Scientist: How can a small helical binder cover an oily patch of helix while also suiting the charged loops beside it? That is the problem posed by this SRPBCC family protein from Anaeromyxobacter.

The target sequence is MPRRMFPRANGARSERPAEGDPELGSGRSGSPVRVTISTHIDAAAEQVLALYADPARWPTIFPATIVAARVVRAEGGELVVEVQHRREGKVPNRLRQVSPTCLALEESKRRYDATFVSEFIPEPGGMRYTLHGAVRMKGAYRLLSPFLRPVMRAPMRRYAVEPLRAAAEQEASAARRS

The starting binder is EEEEEPSFSFDAMIKMMIERLIKYMKKHKISPKTLIKGFRKLAKDPKNRKELKDFLKELLKAAREHYKKQ

Co-folded model of the target and the binder:
Amino acid sequence: MPRRMFPRANGARSERPAEGDPELGSGRSGSPVRVTISTHIDAAAEQVLALYADPARWPTIFPATIVAARVVRAEGGELVVEVQHRREGKVPNRLRQVSPTCLALEESKRRYDATFVSEFIPEPGGMRYTLHGAVRMKGAYRLLSPFLRPVMRAPMRRYAVEPLRAAAEQEASAARRS
Amino acid sequence: EEEEEPSFSFDAMIKMMIERLIKYMKKHKISPKTLIKGFRKLAKDPKNRKELKDFLKELLKAAREHYKKQ
Repeated sequence: MPRRMFPRANGARSERPAEGDPELGSGRSGSPVRVTISTHIDAAAEQVLALYADPARWPTIFPATIVAARVVRAEGGELVVEVQHRREGKVPNRLRQVSPTCLALEESKRRYDATFVSEFIPEPGGMRYTLHGAVRMKGAYRLLSPFLRPVMRAPMRRYAVEPLRAAAEQEASAARRS
Repeated sequence: EEEEEPSFSFDAMIKMMIERLIKYMKKHKISPKTLIKGFRKLAKDPKNRKELKDFLKELLKAAREHYKKQ
């Protein structure tokens, strides 16, 4: 297995993940809270990557969270996508291909910075999809960082990983029947 | 509609994390007033005031509801 691609939006010099203690009084820059989820998908890795790399499809793949998505700029191998979320309004996201098998999605808002790296690795029977989430809370919200990991895992699985798997397997199954 | 199903939303996650913070503080007998004292310094910077006001409002609301069950 090649080493995992895990780009960090801010670098990795402060690598102590949240230890459970609030960092409010320390004044540190704060390491991102990281959550990783991996699953098998019964589809070819390049097909799953191609599906995810097309923001026009996101409302169909992720209907519970994304109402619309529109590429508003494409430059230097990066797409700036205006994403209309069901509960958060329009949020710009930056999507770029980091390697032949990895896509990075970045979002920056007042309360947090978030990076989601998707790995699409072939394996017997299909592929291994791995989602690496890295979220850094900002300002006073840094007090919540110790609770972020357990709160964030289930939504990542339910609203990102499982919908992508379902959509990819549905397309692969339909292609086999044709 | 837009209210009937929790979507992946950081607003919803923020509320859940605040609730967990309140439970943690109750378990360890930490008063919300201790955190408010610490936030007073941050409120001196105008850039932090709206964010801090919003966070403290949600924290106090959650604390009131949680401790009211006592």

Colleague: All the structures and binding effects here come from computation, not measurement. Changes always refer to the binder, and each mutant is compared with the baseline, the best design so far.

Scientist: Would P6Q+L35F+E51A hurt binding?

Colleague: Yes, it's predicted to hurt. Originally, loop residue P6 grazes target Y159, L35 in helix 2 meets target L143, and E51 in helix 3 meets target Y141. The mutant has no reliable pose, so the cause is unclear.

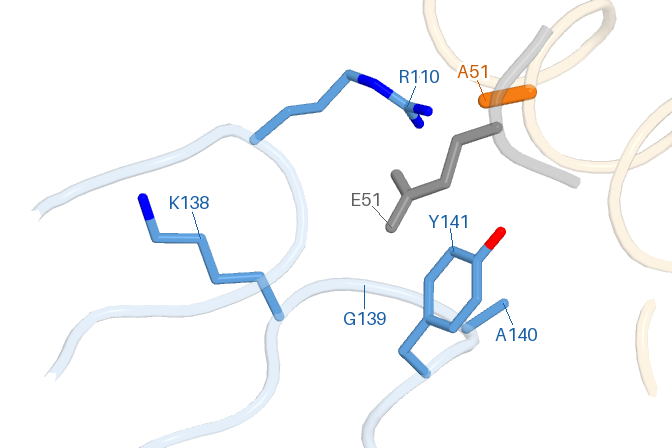
E51A overlaid on the earlier pose near target A140 and Y141, with the old side chain gray, the new orange and target residues blue. Each close-up shows one of several predicted models, with close polar atoms joined by dashes; the discussion ignores those that don't recur across predictions.

Scientist: True or false: L21P+L35I makes a weaker binder.

Colleague: False; predicted binding barely shifts. L21 in helix 1 lies against target L144 and F147, whereas proline only brushes F147. I35 trades target L143 for P146 and F147 as the binder repositions, perhaps compensating. The baseline stays.

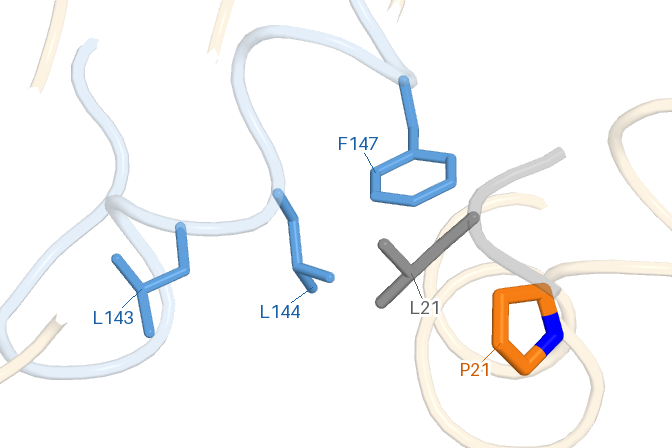
L21P beside target L143, L144 and F147.

Scientist: Characterise the outcome of E4I+D11A+F55I.

Colleague: Impaired binding is predicted, with no trustworthy pose. Loop residue E4 hardly reaches target R87, but D11 forms a salt bridge with target R111, and F55 covers target A140, Y141, L143 and L144. Removing that charge or that ring could be responsible.

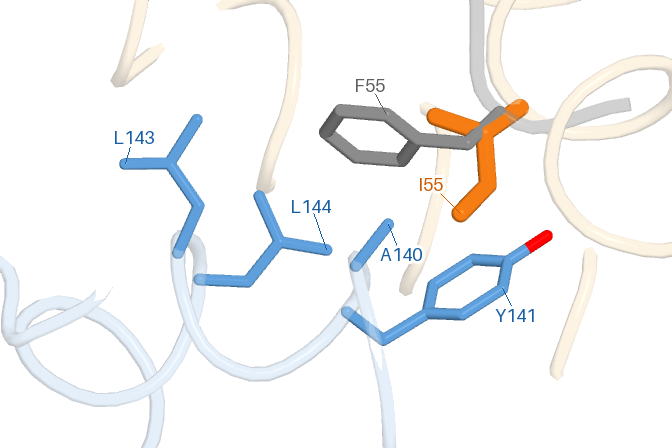
F55I overlaid on the earlier pose near target A140, Y141, L143 and L144.

Scientist: Would M17A+E19L weaken the grip?

Colleague: No, it should help, and this becomes the baseline. In helix 1, alanine keeps target L144 and F147 but gives up methionine's reach to M137, L148 and V151. Binder R20 gains target P150, while neither residue at 19 makes steady contact. A smaller side chain may let the helix settle, though the changes aren't separated.

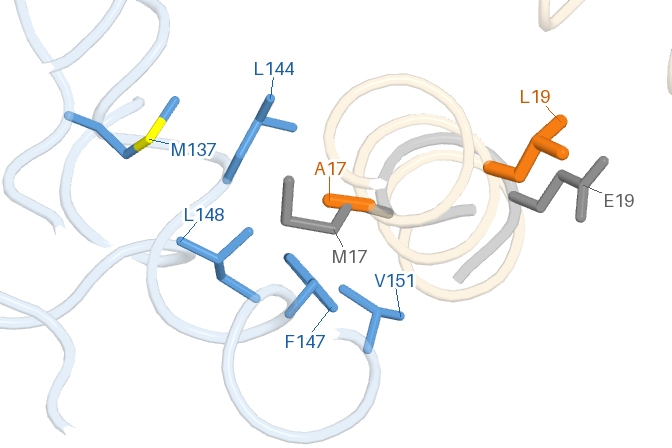
M17A+E19L with target M137, L144, F147, L148 and V151.

Scientist: True or false: F8M weakens binding.

Colleague: False; little difference is expected. In the binder's opening loop, F8 sits against target I66, H85 and L105, while methionine lies on P155 and Y159. One greasy contact seems to replace another. F8 stays.

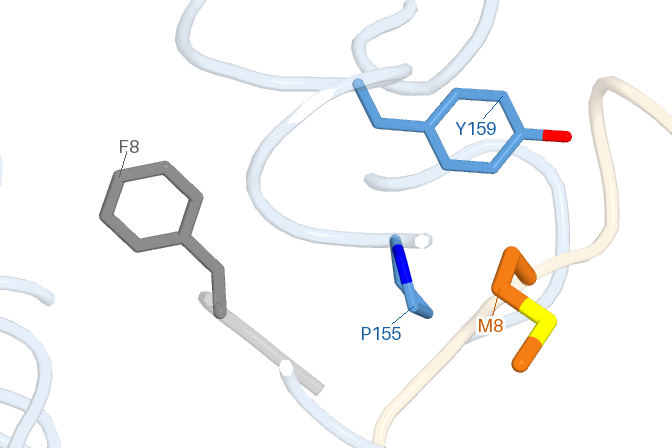
F8M near target P155 and Y159, with the old binder overlaid on the new pose.

Scientist: How does E51S fare?

Colleague: Predicted binding improves, making it the baseline. Glutamate only skims target R110, K138, G139 and Y141. Serine hydrogen-bonds to the backbone of target A140, and binder D54 gains a hydrogen bond with Y141 involving the backbone. A short hydroxyl side chain apparently suits this spot.

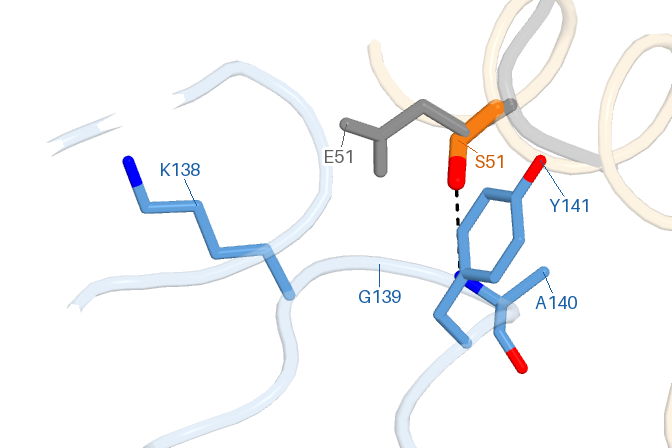
E51S near target G139, A140 and Y141, with the old binder overlaid on the new pose.

Scientist: Would M16F+A17Y hurt?

Colleague: Yes, it's predicted to hurt badly. In the baseline, M16 touches target V151, and A17 nestles against L144 and F147. The rings may crowd this helix-to-helix contact, but without a dependable pose that is conjecture.

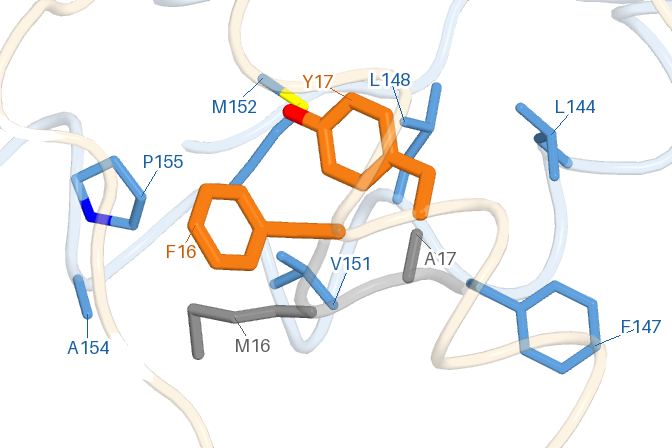
M16F+A17Y beside target L144, F147 and V151.

Scientist: True or false: F55V makes binding weaker.

Colleague: True, in the prediction. Valine keeps target A140 and Y141 but loses L143, L144 and the backbone hydrogen bond with Y141. The binder shifts, and its A17 and L21 also leave L144. The larger ring probably helps seat both helices.

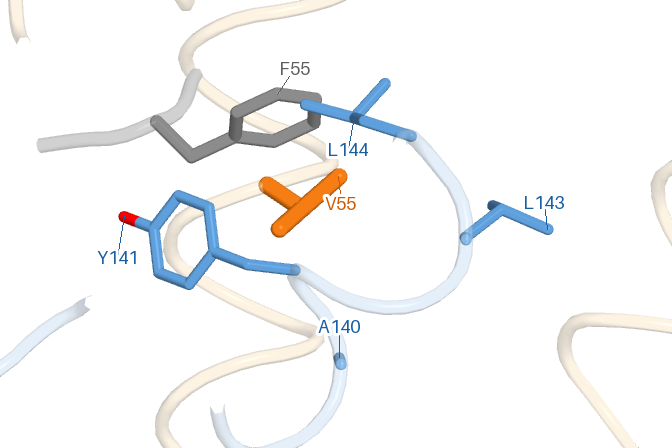
F55V against target A140, Y141, L143 and L144.

Scientist: What is the outcome of P6Y+E58D?

Colleague: Improved binding is expected, so both carry forward. Tyrosine rests on target A64, which proline only grazes. In helix 3, aspartate preserves glutamate's salt bridge to target R111 and hydrogen bond to Y141. Binder M13 gains target Y112, and I14 gains L144. Either change could be responsible.

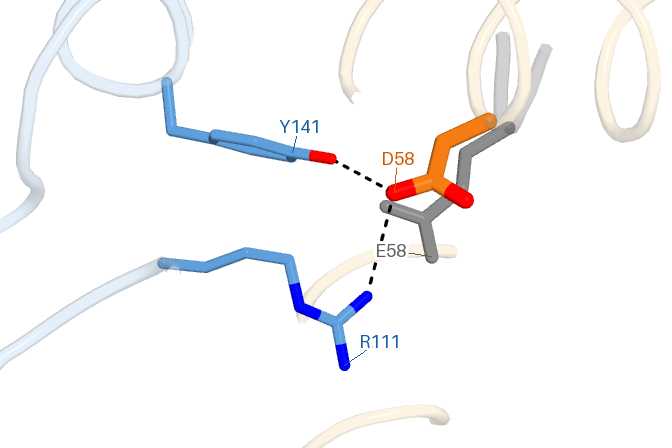
E58D beside target R111 and Y141.

Scientist: Would Y6I+I14Y hurt the interaction?

Colleague: Yes, the predicted loss is large. Position 6 moves from target A64 to P155 and Y159. Position 14, in helix 1, keeps target M137, Y141 and L144 but exchanges Y112 for R111. The binder shifts, and its F10 loses target F116. Tyrosine may be too bulky at 14, though the loop change could also matter.

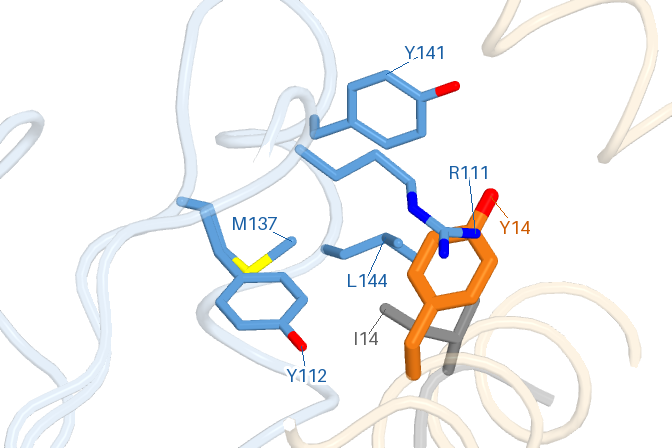
I14Y among target R111, Y112, M137, Y141 and L144.

Scientist: True or false: Y24F weakens the binder's hold.

Colleague: False; computed binding hardly moves. Both rings lie against target F147 from helix 1, suggesting the hydroxyl adds little. Y24 stays.

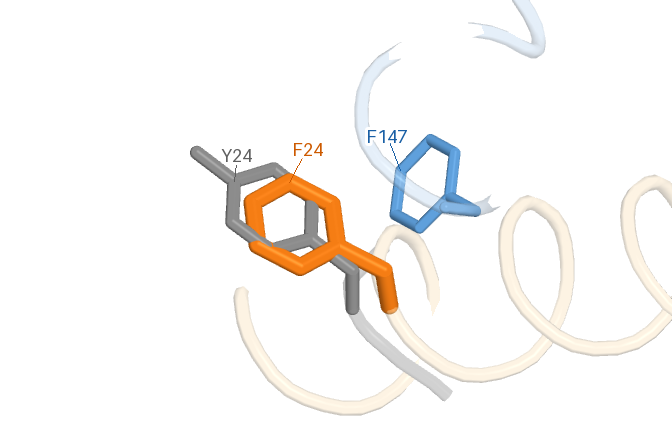
Y24F beside target F147.

Scientist: Characterise the outcome of Y24T.

Colleague: Impaired binding is predicted. Threonine still touches target F147, while binder M13 loses target Y112. Since phenylalanine is tolerated here, the broad aromatic surface is probably what counts.

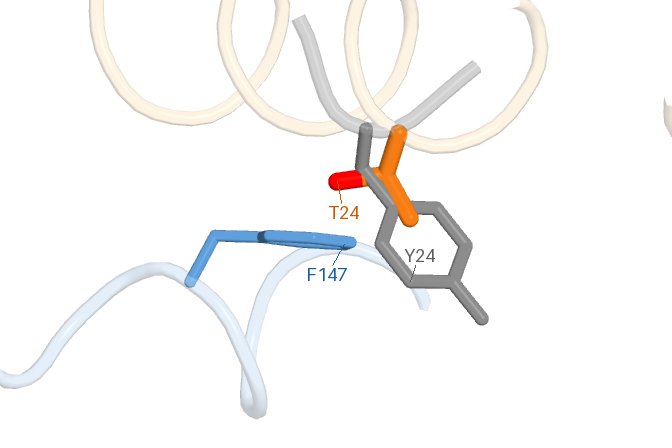
Y24T beside target F147.

Scientist: Would I18L+D58E hurt?

Colleague: Yes, it should weaken binding. Leucine in helix 1 keeps isoleucine's contact with target L144, and glutamate keeps aspartate's bonds to R111 and Y141. Binder M13 loses target Y112 and A17 gains F147, but these contacts don't clearly explain the decline.

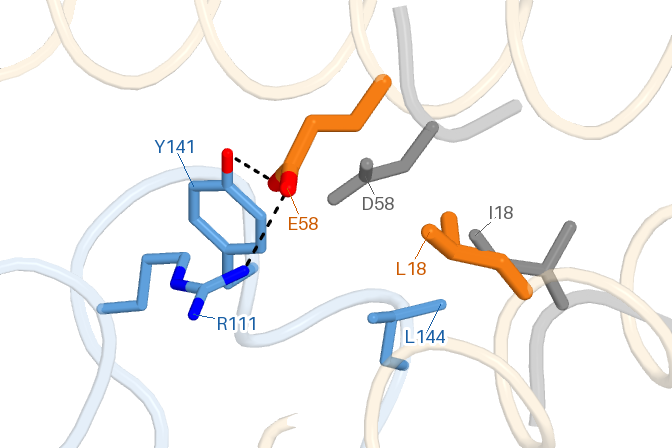
I18L+D58E near target R111, Y141 and L144.

Scientist: True or false: E3F+F10W+G38E makes a weaker binder.

Colleague: False, it's predicted to be stronger and becomes the baseline. Early in helix 1, F10 touches target Y112 and F116. Tryptophan lies against E88, Y112 and V135, hydrogen-bonds to E107 and Y112, and makes a backbone hydrogen bond with E88. E38 in helix 2 reaches target L143, unlike glycine, while position 3 has no steady contact. Tryptophan's large ring and polar NH plausibly suit this mixed pocket, but its contribution isn't isolated.

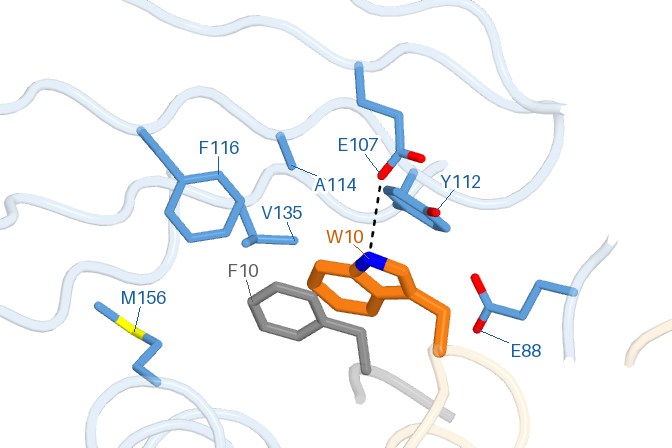
F10W among target E88, E107, Y112, F116 and V135.

Scientist: How does E1M+A12P turn out?

Colleague: Essentially unchanged binding is expected, so the baseline stands. Position 1 makes no steady contact either way. Proline in helix 1 reaches target R87 and Y159, unlike alanine, but the pose shifts and binder W10 loses its hydrogen bonds with target E88 and E107. Gains and losses may cancel.

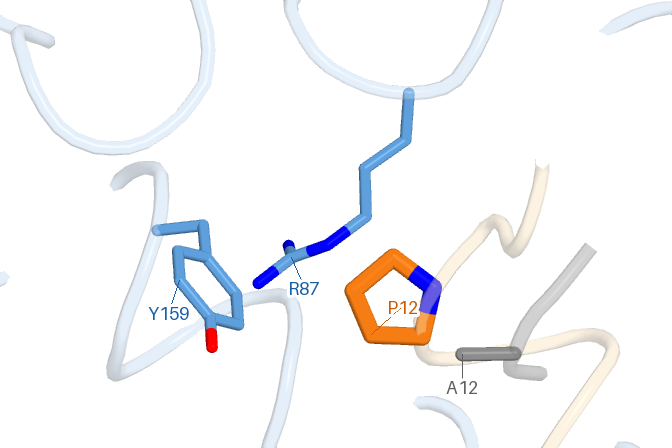
A12P beside target R87 and Y159.

Scientist: Would I14T hurt binding?

Colleague: Yes, it's predicted to. Isoleucine touches target R111, M137 and Y141, whereas threonine keeps only Y141. Binder W10 also loses its hydrogen bond to target Y112. Threonine is probably too small and polar to fill this space.

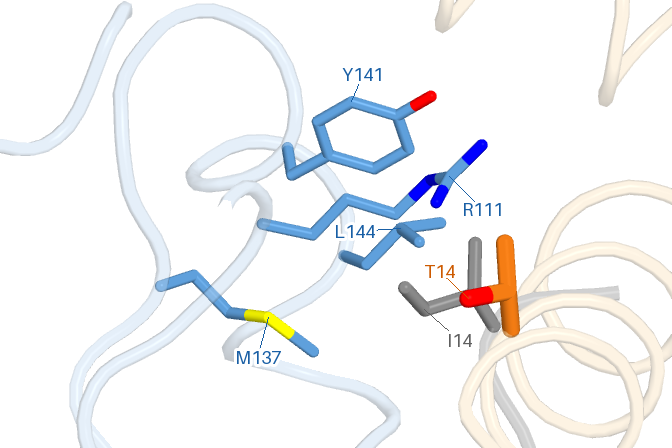
I14T near target R111, M137, Y141 and L144.

Scientist: Which design comes out best overall?

Colleague: The one carrying E3F+P6Y+F10W+M17A+E19L+G38E+E51S+E58D. It has a confidently modelled interface and far better predicted binding than the start.

Its sequence is EEFEEYSFSWDAMIKMAILRLIKYMKKHKISPKTLIKEFRKLAKDPKNRKSLKDFLKDLLKAAREHYKKQ

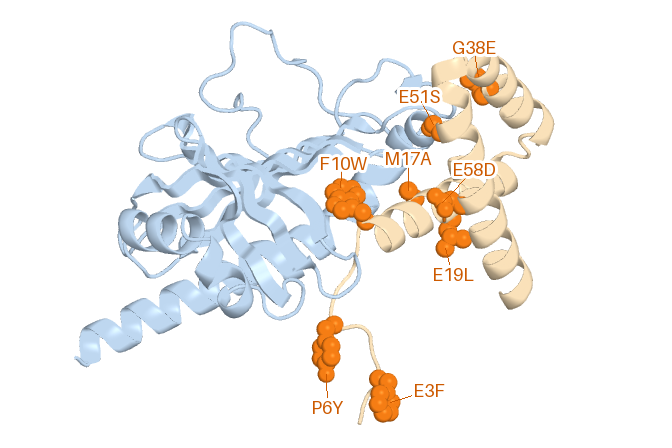
The final complex, with the target pale blue, the binder pale orange and side chains that differ from the start as orange spheres.

Scientist: So what does this target want from a binder?

Colleague: The predictions favor well-fitted hydrophobic side chains across target M137, Y141, L144 and F147: a medium-sized isoleucine at binder position 14 and aromatic rings at 24 and 55. Alanine at 17 and tryptophan at 10, facing target E107 and Y112, also appear in the best design, though each arrives alongside other changes.

At the polar edge, they favor serine at binder position 51 for the backbone of target A140. The best design also pairs binder D11, D54 and D58 with target R110 and R111. They argue against shrinking 14, 24 or 55 and, less certainly, against bulky rings at 14, 16 and 17.